# An antibody Fv against a helix-turn-helix protein

Our target was an HTH cro/C1-type domain-containing protein from Pseudomonadota. The site was a largely helical surface with adjoining loops.

Target sequence: MKVEVEPTTAFCQVLRQQRLARQLTYQSLGLRAGLPSKFIFNLECGNERPSLDTVFKVAKALGYSGAGFVSLIERRIYGIDRELVSQSK

Starting Fv: VH: EVQLQQSGVELVRAGSSVKMSCKASGYSITSYWMNWVKQRPGQGLEWIGYNAPEIGVTTYNEKFKGKTTLTVDKSSNTAYMQLRSLTSEDSAVYFCARMYFIKRSDFLDYWGQGTTLTVSS VL: DIQMTQIPSSLSASLGDRVSISCRASQDIFKHLNWYQQKPDGTIKLLIYFASSLYSGVPSRFSGSGSGTDYSLTISNLEQEDIATYFCQQSSQVPLTFGGGTKLEIK

Folding the sequences together gives this model.
């Protein structure tokens, strides 16, 4: 029925989508967030679990409030793709 | 089954505009990013940009800004690319390609058949 | 922009051969490298994603490897249907960029 994505997978996908959409490199996003570029890569590919502090730093660097960024993650977990996996609406 | 059906061959005069289509079937076009790619004879593949309707963003390769407009029509499940101020340099095959995101990465998993554009002077 | 250099630009080999195609990025692309096959009729299909992951339905004689800036596609036990042009593509950052292609011919 519904396809649920694990929260960490949803975080990885949202981070990658948002970084690419804003034309940011790992280095430029890292600079904005106060995090090493390698760490951003590791977050994005699932090699590093994000702390709450990290989520807020990344959210701010992407121009979101913490709640706004978490909302994107939650939509990915429960399927913004409800239209894709089930009927629209 | 996912399919991307592109519009047919375009023969147009220099200085004019063209709008080509990419109709998606088997999925909702608003749920995935749609990429456009140019291939000139004797040259490789060149990324034009993508439309990400889920997040309301269109991103262009700087080389193609001002030349192209990428849009999506949800009601017809169709993506469009408009090229303007056409020159002979725009003669190429143009592909649409769906972008799929997984945990670690992304890739172009389905490609349209290509639209051949010929620009005459 | 990340430059993708593919070597060789063309390749001639015999049926049953093992061939390798090199793809070098101008900077680290963090394994965000995909391989595509373009058949002579112009159709394009995904083969390998994330440097080494085989896409569903792709024959196991295709394999990918590499990290950092250096990547390769290997085709073992070459078959007639493998006549195509092969492209690498990076998606580490925008603009997405492709290698120049490798045209594979059998003979």
């Amino acid at each position: 029925m519904k396809v649920e994505v694990e929260p960490t997978t949803a975080f990885c996908q949202v981070l990658r989508q948002q970084r690419l959409a804003r034309q940011l490199t790992y280095q430029s996003l890292g600079l904005r967030a106060g995090l090493p570029s390698k760490f951003i890569f590791n977050l994005e590919c699932g090699n590093e679990r994000p702390s709450l502090d990290t989520v807020f730093k990344v959210a701010k660097a992407l121009g979101y409030s913490g709640a706004g960024f978490v909302s994107l993650i939650e939509r990915r977990i429960y399927g913004i793709d409800r239209e894709l996996v089930s009927q629209s609406k | 089954e996912v399919q991307l059906q592109q519009s047919g061959v375009e023969l147009v005069r220099a200085g004019s505009s063209v709008k080509m289509s990419c109709k998606a079937s088997g999925y909702s076009i608003t749920s995935y990013w749609m990429n456009w790619v140019k291939q000139r004879p004797g040259q490789g593949l060149e990324w034009i940009g993508y439309n990400a309707p889920e997040i309301g963003v269109t991103t262009y390769n700087e080389k193609f800004k001002g030349k192209t407009t990428l849009t999506v029509d949800k009601s017809s499940n169709t993506a469009y690319m408009q090229l303007r101020s056409l020159t002979s340099e725009d003669s190429a095959v143009y592909f649409c390609a769906r972008m799929y995101f997984i945990k670690r990465s992304d890739f172009l998993d389905y490609w349209g058949q290509g639209t051949t554009l010929t620009v005459s002077s | 922009d990340i430059q993708m250099t593919q070597i060789p630009s063309s390749l001639s080999a015999s049926l049953g051969d093992r061939v390798s195609i090199s793809c070098r990025a101008s900077q680290d692309i963090f394994k965000h490298l995909n391989w595509y096959q373009q058949k002579p009729d112009g159709t394009i299909k995904l083969l390998i994603y994330f440097a080494s992951s085989l896409y569903s339905g792709v024959p196991s004689r295709f394999s990918g490897s590499g990290s950092g800036t250096d990547y390769s596609l290997t085709i073992s036990n070459l078959e007639q249907e493998d006549i195509a042009t092969y492209f690498c593509q990076q998606s580490s950052q925008v603009p997405l960029t492709f290698g120049g292609g490798t045209k594979l011919e059998i003979k």

Every structure and binding effect here was computed rather than measured. HC and LC mark the binder's heavy and light chains, numbered sequentially rather than by an antibody scheme. Each mutant was built on the best design so far, the incumbent, and compared with it.

## The third LC loop and first HC loop

We began with LC serine 91 to alanine. The serine had hydrogen-bonded to target Arg16 through both backbone and side chain. The prediction was a loss in affinity. No reliable pose emerged, so the missing hydroxyl was only a possible cause.

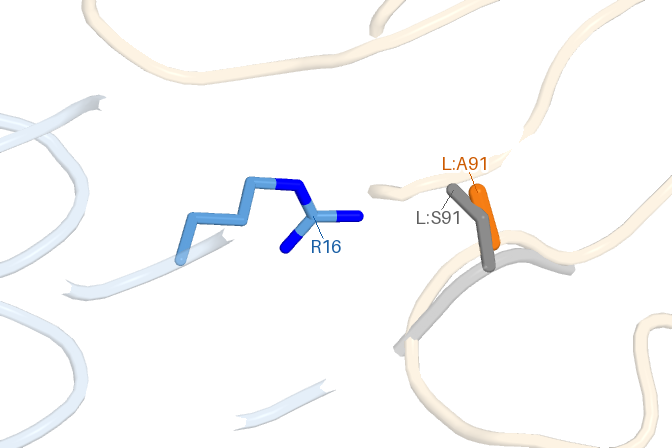
LC serine 91 to alanine beside target Arg16, with the old side chain gray, the new orange and target residues blue. The close-ups each come from a single predicted structure, whose polar contacts are dashed; the text follows the consensus of the predictions, so the two can differ.

Next came HC serine 28 to glycine, at a position without steady target contact. The complex was predicted to bind about as tightly as the incumbent. Glycine made no steady contact either, and the serine stayed.

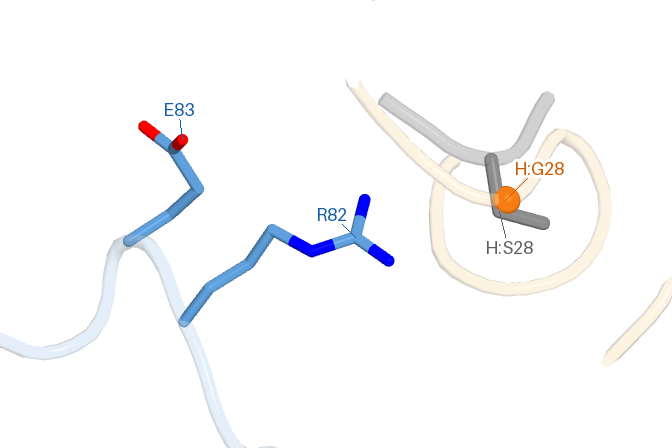
HC serine 28 to glycine, with target Arg82 and Glu83.

## The third HC loop

HC isoleucine 102 to threonine came with HC arginine 104 to lysine. The old residues had grazed target Gln13 and Cys45, respectively. The modelled interface was better, and both replacements entered the incumbent. Threonine still skimmed Gln13, while lysine settled against Cys45, perhaps because its slimmer tip fitted better, though neither replacement was tested alone. LC Ser91 lost its side-chain bond to target Arg16, so that bond seemed dispensable.

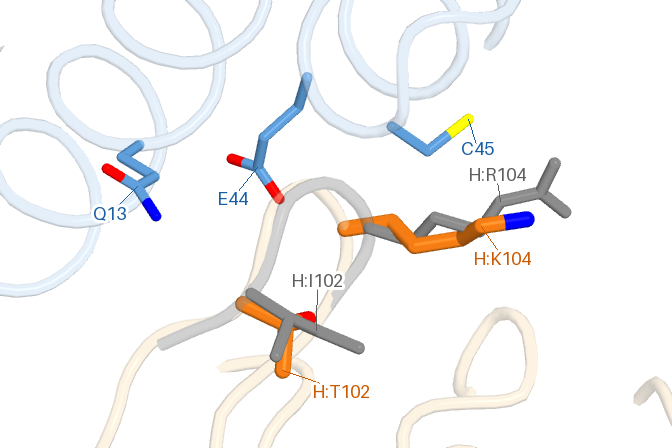
HC isoleucine 102 to threonine and arginine 104 to lysine, with target Gln13, Glu44 and Cys45.

HC lysine 104 to proline and HC aspartate 106 to asparagine changed the residues resting on target Cys45 and salt-bridging target Arg16. The calculation suggested much poorer binding. There was no dependable pose; proline may have distorted the loop, and asparagine lacked the charge to pair with arginine.

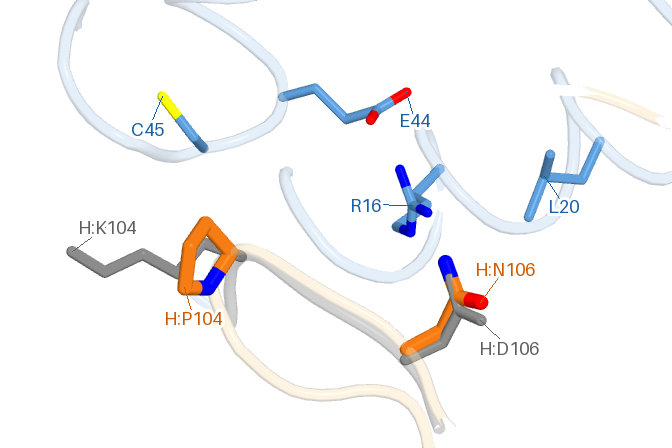
HC lysine 104 to proline and aspartate 106 to asparagine, overlaid on the earlier pose with target Arg16 and Cys45.

Then came HC phenylalanine 101 to tyrosine with HC lysine 104 to leucine. The phenylalanine had lain against target Arg16, Gln17 and Leu20, its backbone hydrogen-bonded to Gln13; the lysine had met Cys45. With these replacements, affinity was expected to fall sharply. The binder could not be placed confidently, and possibly the ring's niche had no room for a hydroxyl.

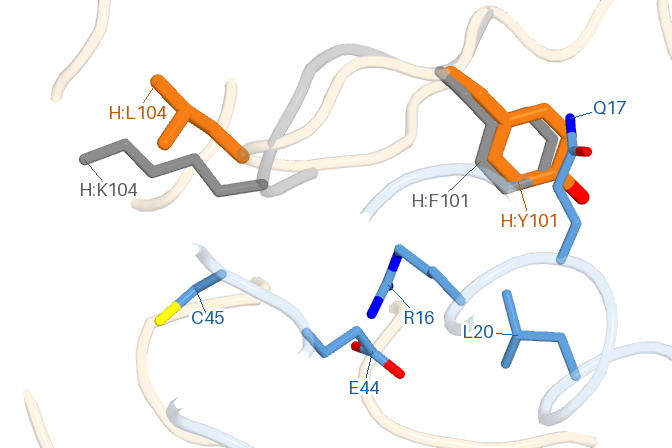
HC phenylalanine 101 to tyrosine and lysine 104 to leucine, overlaid on the earlier pose with target Leu20 and Cys45.

HC threonine 102 to serine and HC lysine 104 to tryptophan altered the neighbors of target Gln13 and Cys45. The modelled interface was far less stable. No convincing pose appeared, perhaps because the indole was too bulky.

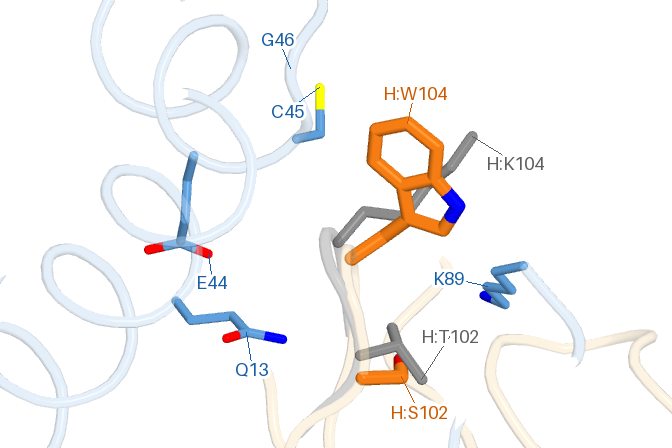
HC threonine 102 to serine and lysine 104 to tryptophan, with target Gln13 and Cys45.

## Around target Arg16 and its helix

HC aspartate 106 to asparagine and LC serine 91 to alanine changed two partners of target Arg16, one salt-bridged and one bonded through its backbone. The prediction was a large loss in affinity. The pose was uncertain, but losing the countercharge plausibly contributed.

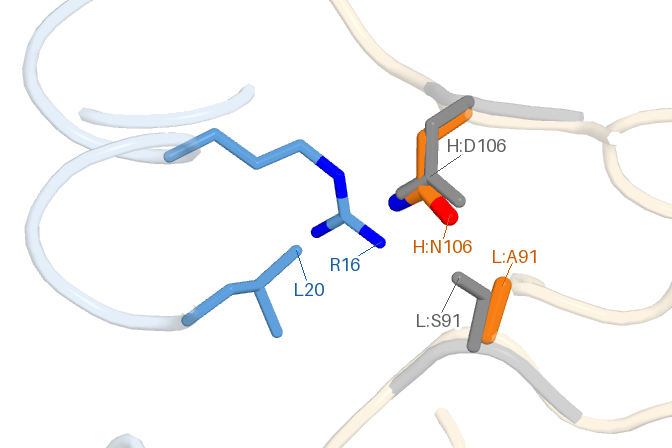
HC aspartate 106 to asparagine and LC serine 91 to alanine, overlaid on the earlier pose with target Arg16 and Leu20.

HC glutamate 54 to aspartate accompanied HC threonine 59 to phenylalanine. In the incumbent, the glutamate salt-bridged target Arg76 and the threonine leaned on target Gln23. This complex was predicted to bind much less tightly. Without a trustworthy pose, the acid's shorter reach and the ring's bulk both remained suspects.

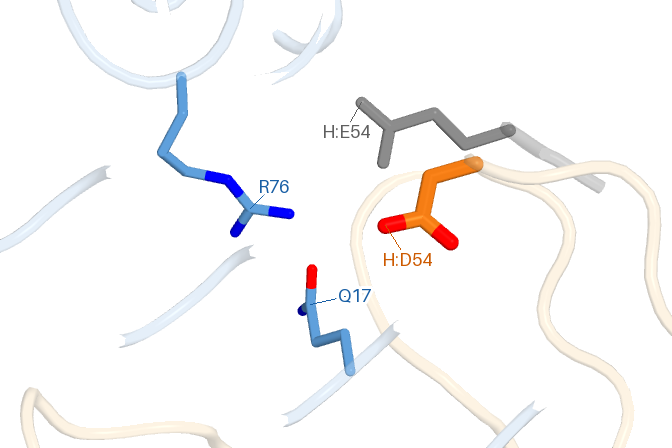
HC glutamate 54 to aspartate, with target Gln17 and Arg76.

The next mutant combined HC tyrosine 100 to phenylalanine with HC phenylalanine 101 to serine. Only the latter position had steady contacts, along the target helix from Gln13 to Leu20. The computed interface was far worse. No clear pose survived, and serine presumably could not replace the ring's nonpolar surface.

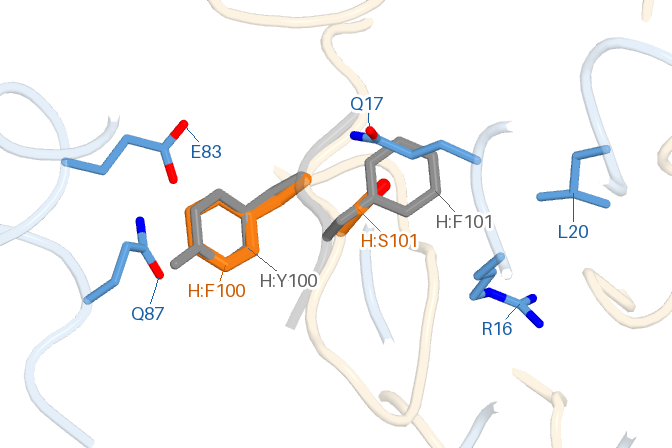
HC tyrosine 100 to phenylalanine and phenylalanine 101 to serine, overlaid on the earlier pose with target Arg16, Gln17 and Leu20.

HC phenylalanine 101 to histidine then changed that helix contact alone. Modelling suggested much poorer binding. Although the pose was unresolved, this isolated the position: a smaller, polar ring apparently suited the target's leucine and neighboring side-chain stems poorly.

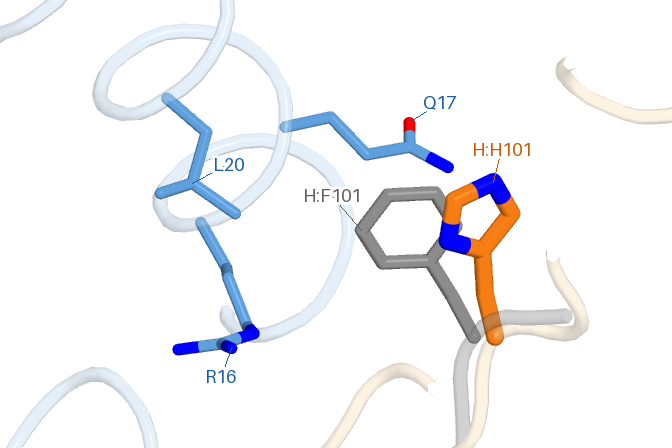
HC phenylalanine 101 to histidine, with target Arg16, Gln17 and Leu20.

## The helix and its adjoining loop

HC isoleucine 55 to leucine came with LC glutamine 93 to asparagine. The isoleucine had brushed target Gln17, Gln18 and Ala21, and the glutamine had rested on target Thr25. With this pair, affinity was expected to rise, and the mutant became the incumbent. Both new residues kept those contacts. Elsewhere, LC Ser91 regained its side-chain bond to target Arg16, while HC Glu54 lost its bridge to target Arg76. The contacts did not clearly explain the gain.

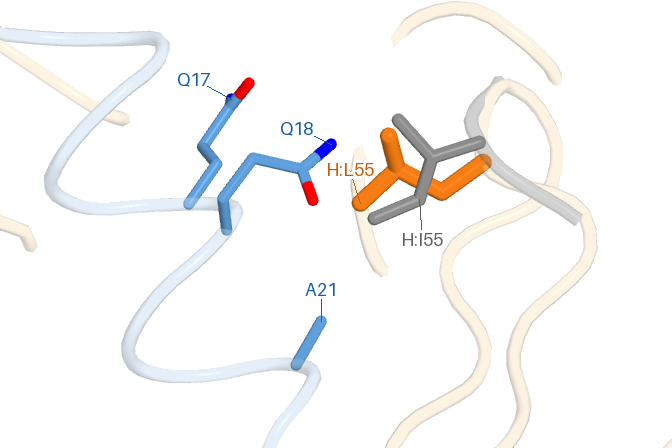
HC isoleucine 55 to leucine, with target Gln17, Gln18 and Ala21.

HC phenylalanine 101 to tryptophan and LC serine 91 to tryptophan replaced the ring lying against target Arg16 and a residue hydrogen-bonded to it. The predicted interface was far less stable. No reliable arrangement was found; either indole could have crowded the arginine.

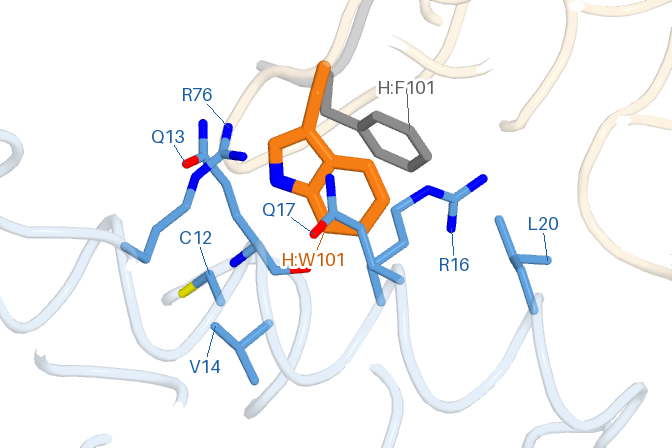
HC phenylalanine 101 to tryptophan, overlaid on the earlier pose with target Gln13, Arg16, Gln17 and Leu20.

HC valine 57 to alanine joined LC asparagine 93 to aspartate. The valine had just reached target Ala21, and the asparagine had sat against target Thr25. The prediction was a loss in affinity. Alanine lost its contact, while aspartate kept Thr25. HC Tyr50 gained packing against target Leu20, and LC Ser91 again lost its side-chain bond. The trimmed side chain or the added charge may have been responsible.

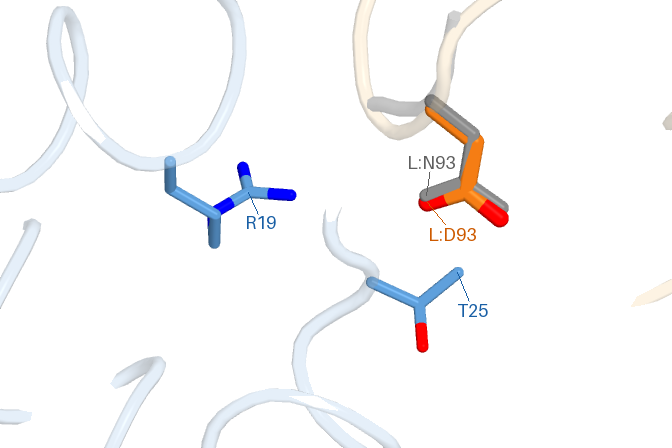
LC asparagine 93 to aspartate, with target Arg19 and Thr25.

HC tyrosine 100 to leucine and HC phenylalanine 101 to tyrosine again paired a position lacking steady contact with the ring on the target helix. The complex was predicted to bind much less tightly than the incumbent. Its pose was indeterminate, consistent with a niche suited to phenylalanine's size and nonpolar edge.

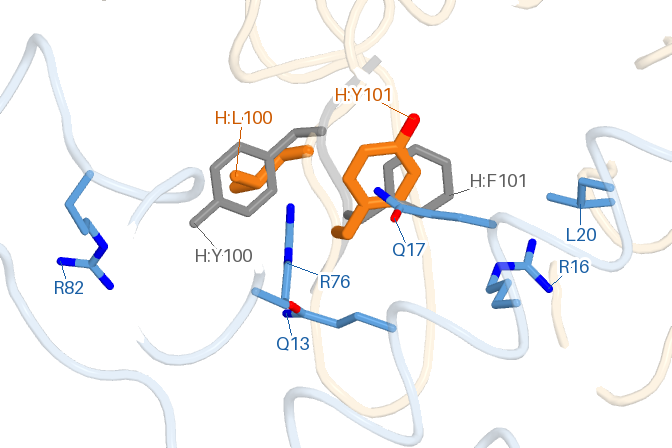
HC tyrosine 100 to leucine and phenylalanine 101 to tyrosine, with target Arg16, Gln17 and Leu20.

## The first and third HC loops

HC serine 31 to glycine came with HC lysine 103 to glutamate. The serine had grazed target Asp81, and the lysine had lain along target Thr9 and Cys12. The computed interface was far worse. Glycine made no steady contact; glutamate kept both neighbors and added a hydrogen bond to Thr9, but the pose shifted. Reversing the charge may have cost more than that bond repaid.

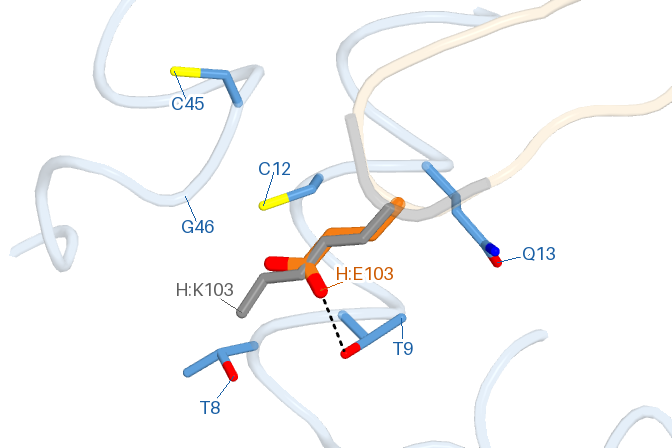
HC lysine 103 to glutamate, with target Thr9 and Cys12.

HC glycine 26 to tyrosine and HC aspartate 106 to tyrosine altered a faint contact with target Glu83 and the salt bridge to target Arg16. The calculation suggested much poorer binding. As in every mutant lacking this aspartate, no credible pose emerged, which pointed toward its charge, though it was never replaced alone.

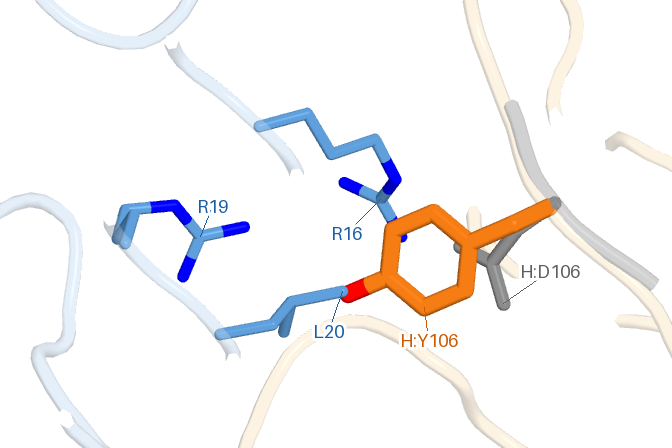
HC aspartate 106 to tyrosine, overlaid on the earlier pose with target Arg16, Arg19 and Leu20.

## Around target Phe41

LC phenylalanine 30 to tryptophan changed a ring nestled against target Tyr26 and Phe41. With this replacement, affinity was expected to rise, and it joined the incumbent. Tryptophan kept both partners and also reached target Lys38, so its broader face probably covered this patch more fully.

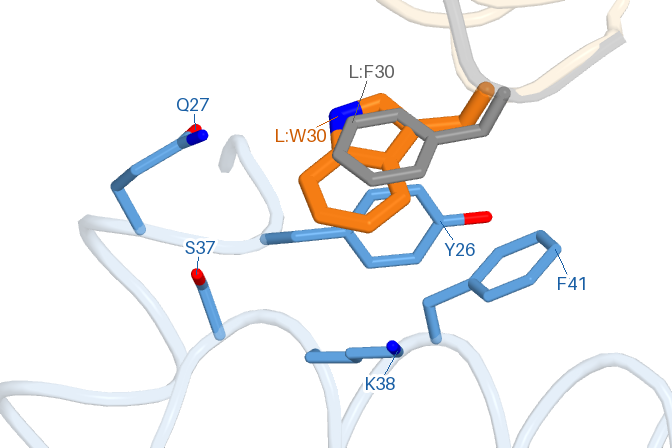
LC phenylalanine 30 to tryptophan, with target Tyr26, Lys38 and Phe41.

HC tyrosine 100 to glutamate accompanied LC phenylalanine 50 to leucine. The tyrosine had no steady partner, and the phenylalanine had brushed target Phe41. The modelled interface was far less stable. Glutamate salt-bridged target Arg82, leucine lost contact, and the pose moved. Either original ring might have helped support the binding loops.

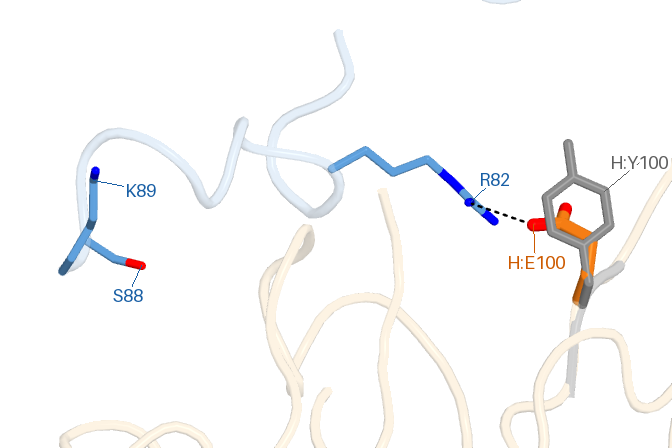
HC tyrosine 100 to glutamate, with target Arg82, Ser88 and Lys89.

## The whole interface

The best design carried HC Leu55, Thr102 and Lys104 with LC Trp30 and Asn93. It was predicted to bind far better than the start, with moderate confidence in its interface.

Final Fv: VH: EVQLQQSGVELVRAGSSVKMSCKASGYSITSYWMNWVKQRPGQGLEWIGYNAPELGVTTYNEKFKGKTTLTVDKSSNTAYMQLRSLTSEDSAVYFCARMYFTKKSDFLDYWGQGTTLTVSS VL: DIQMTQIPSSLSASLGDRVSISCRASQDIWKHLNWYQQKPDGTIKLLIYFASSLYSGVPSRFSGSGSGTDYSLTISNLEQEDIATYFCQQSSNVPLTFGGGTKLEIK

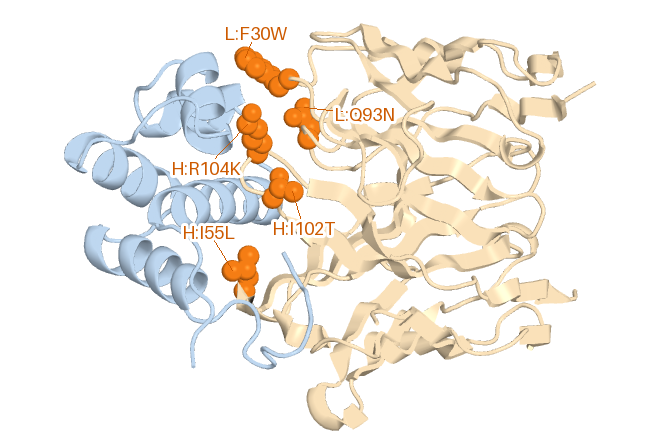
The final complex, with the target pale blue, the binder pale orange and side chains differing from the start as orange spheres.

So what did this target want? The predictions favored aromatic packing along its Gln13 to Ala21 stretch, from HC Trp33 and specifically phenylalanine at HC 101. Around target Arg16, they favored an acid at HC 106 and compact hydrogen-bonding partners, LC His32 and Ser91. A broad aromatic at LC 30 suited target Tyr26, Lys38 and Phe41, while lysines at HC 103 and 104 covered target Thr9, Cys12 and Cys45.

They disfavored every tested replacement of HC Phe101 and LC Ser91. Less directly, from paired replacements, they argued against removing the acid at HC 106, reversing the charge at HC 103, or putting proline or bulky nonpolar residues at HC 104. And a new hydrogen bond or salt bridge did not rescue either mutant whose pose shifted.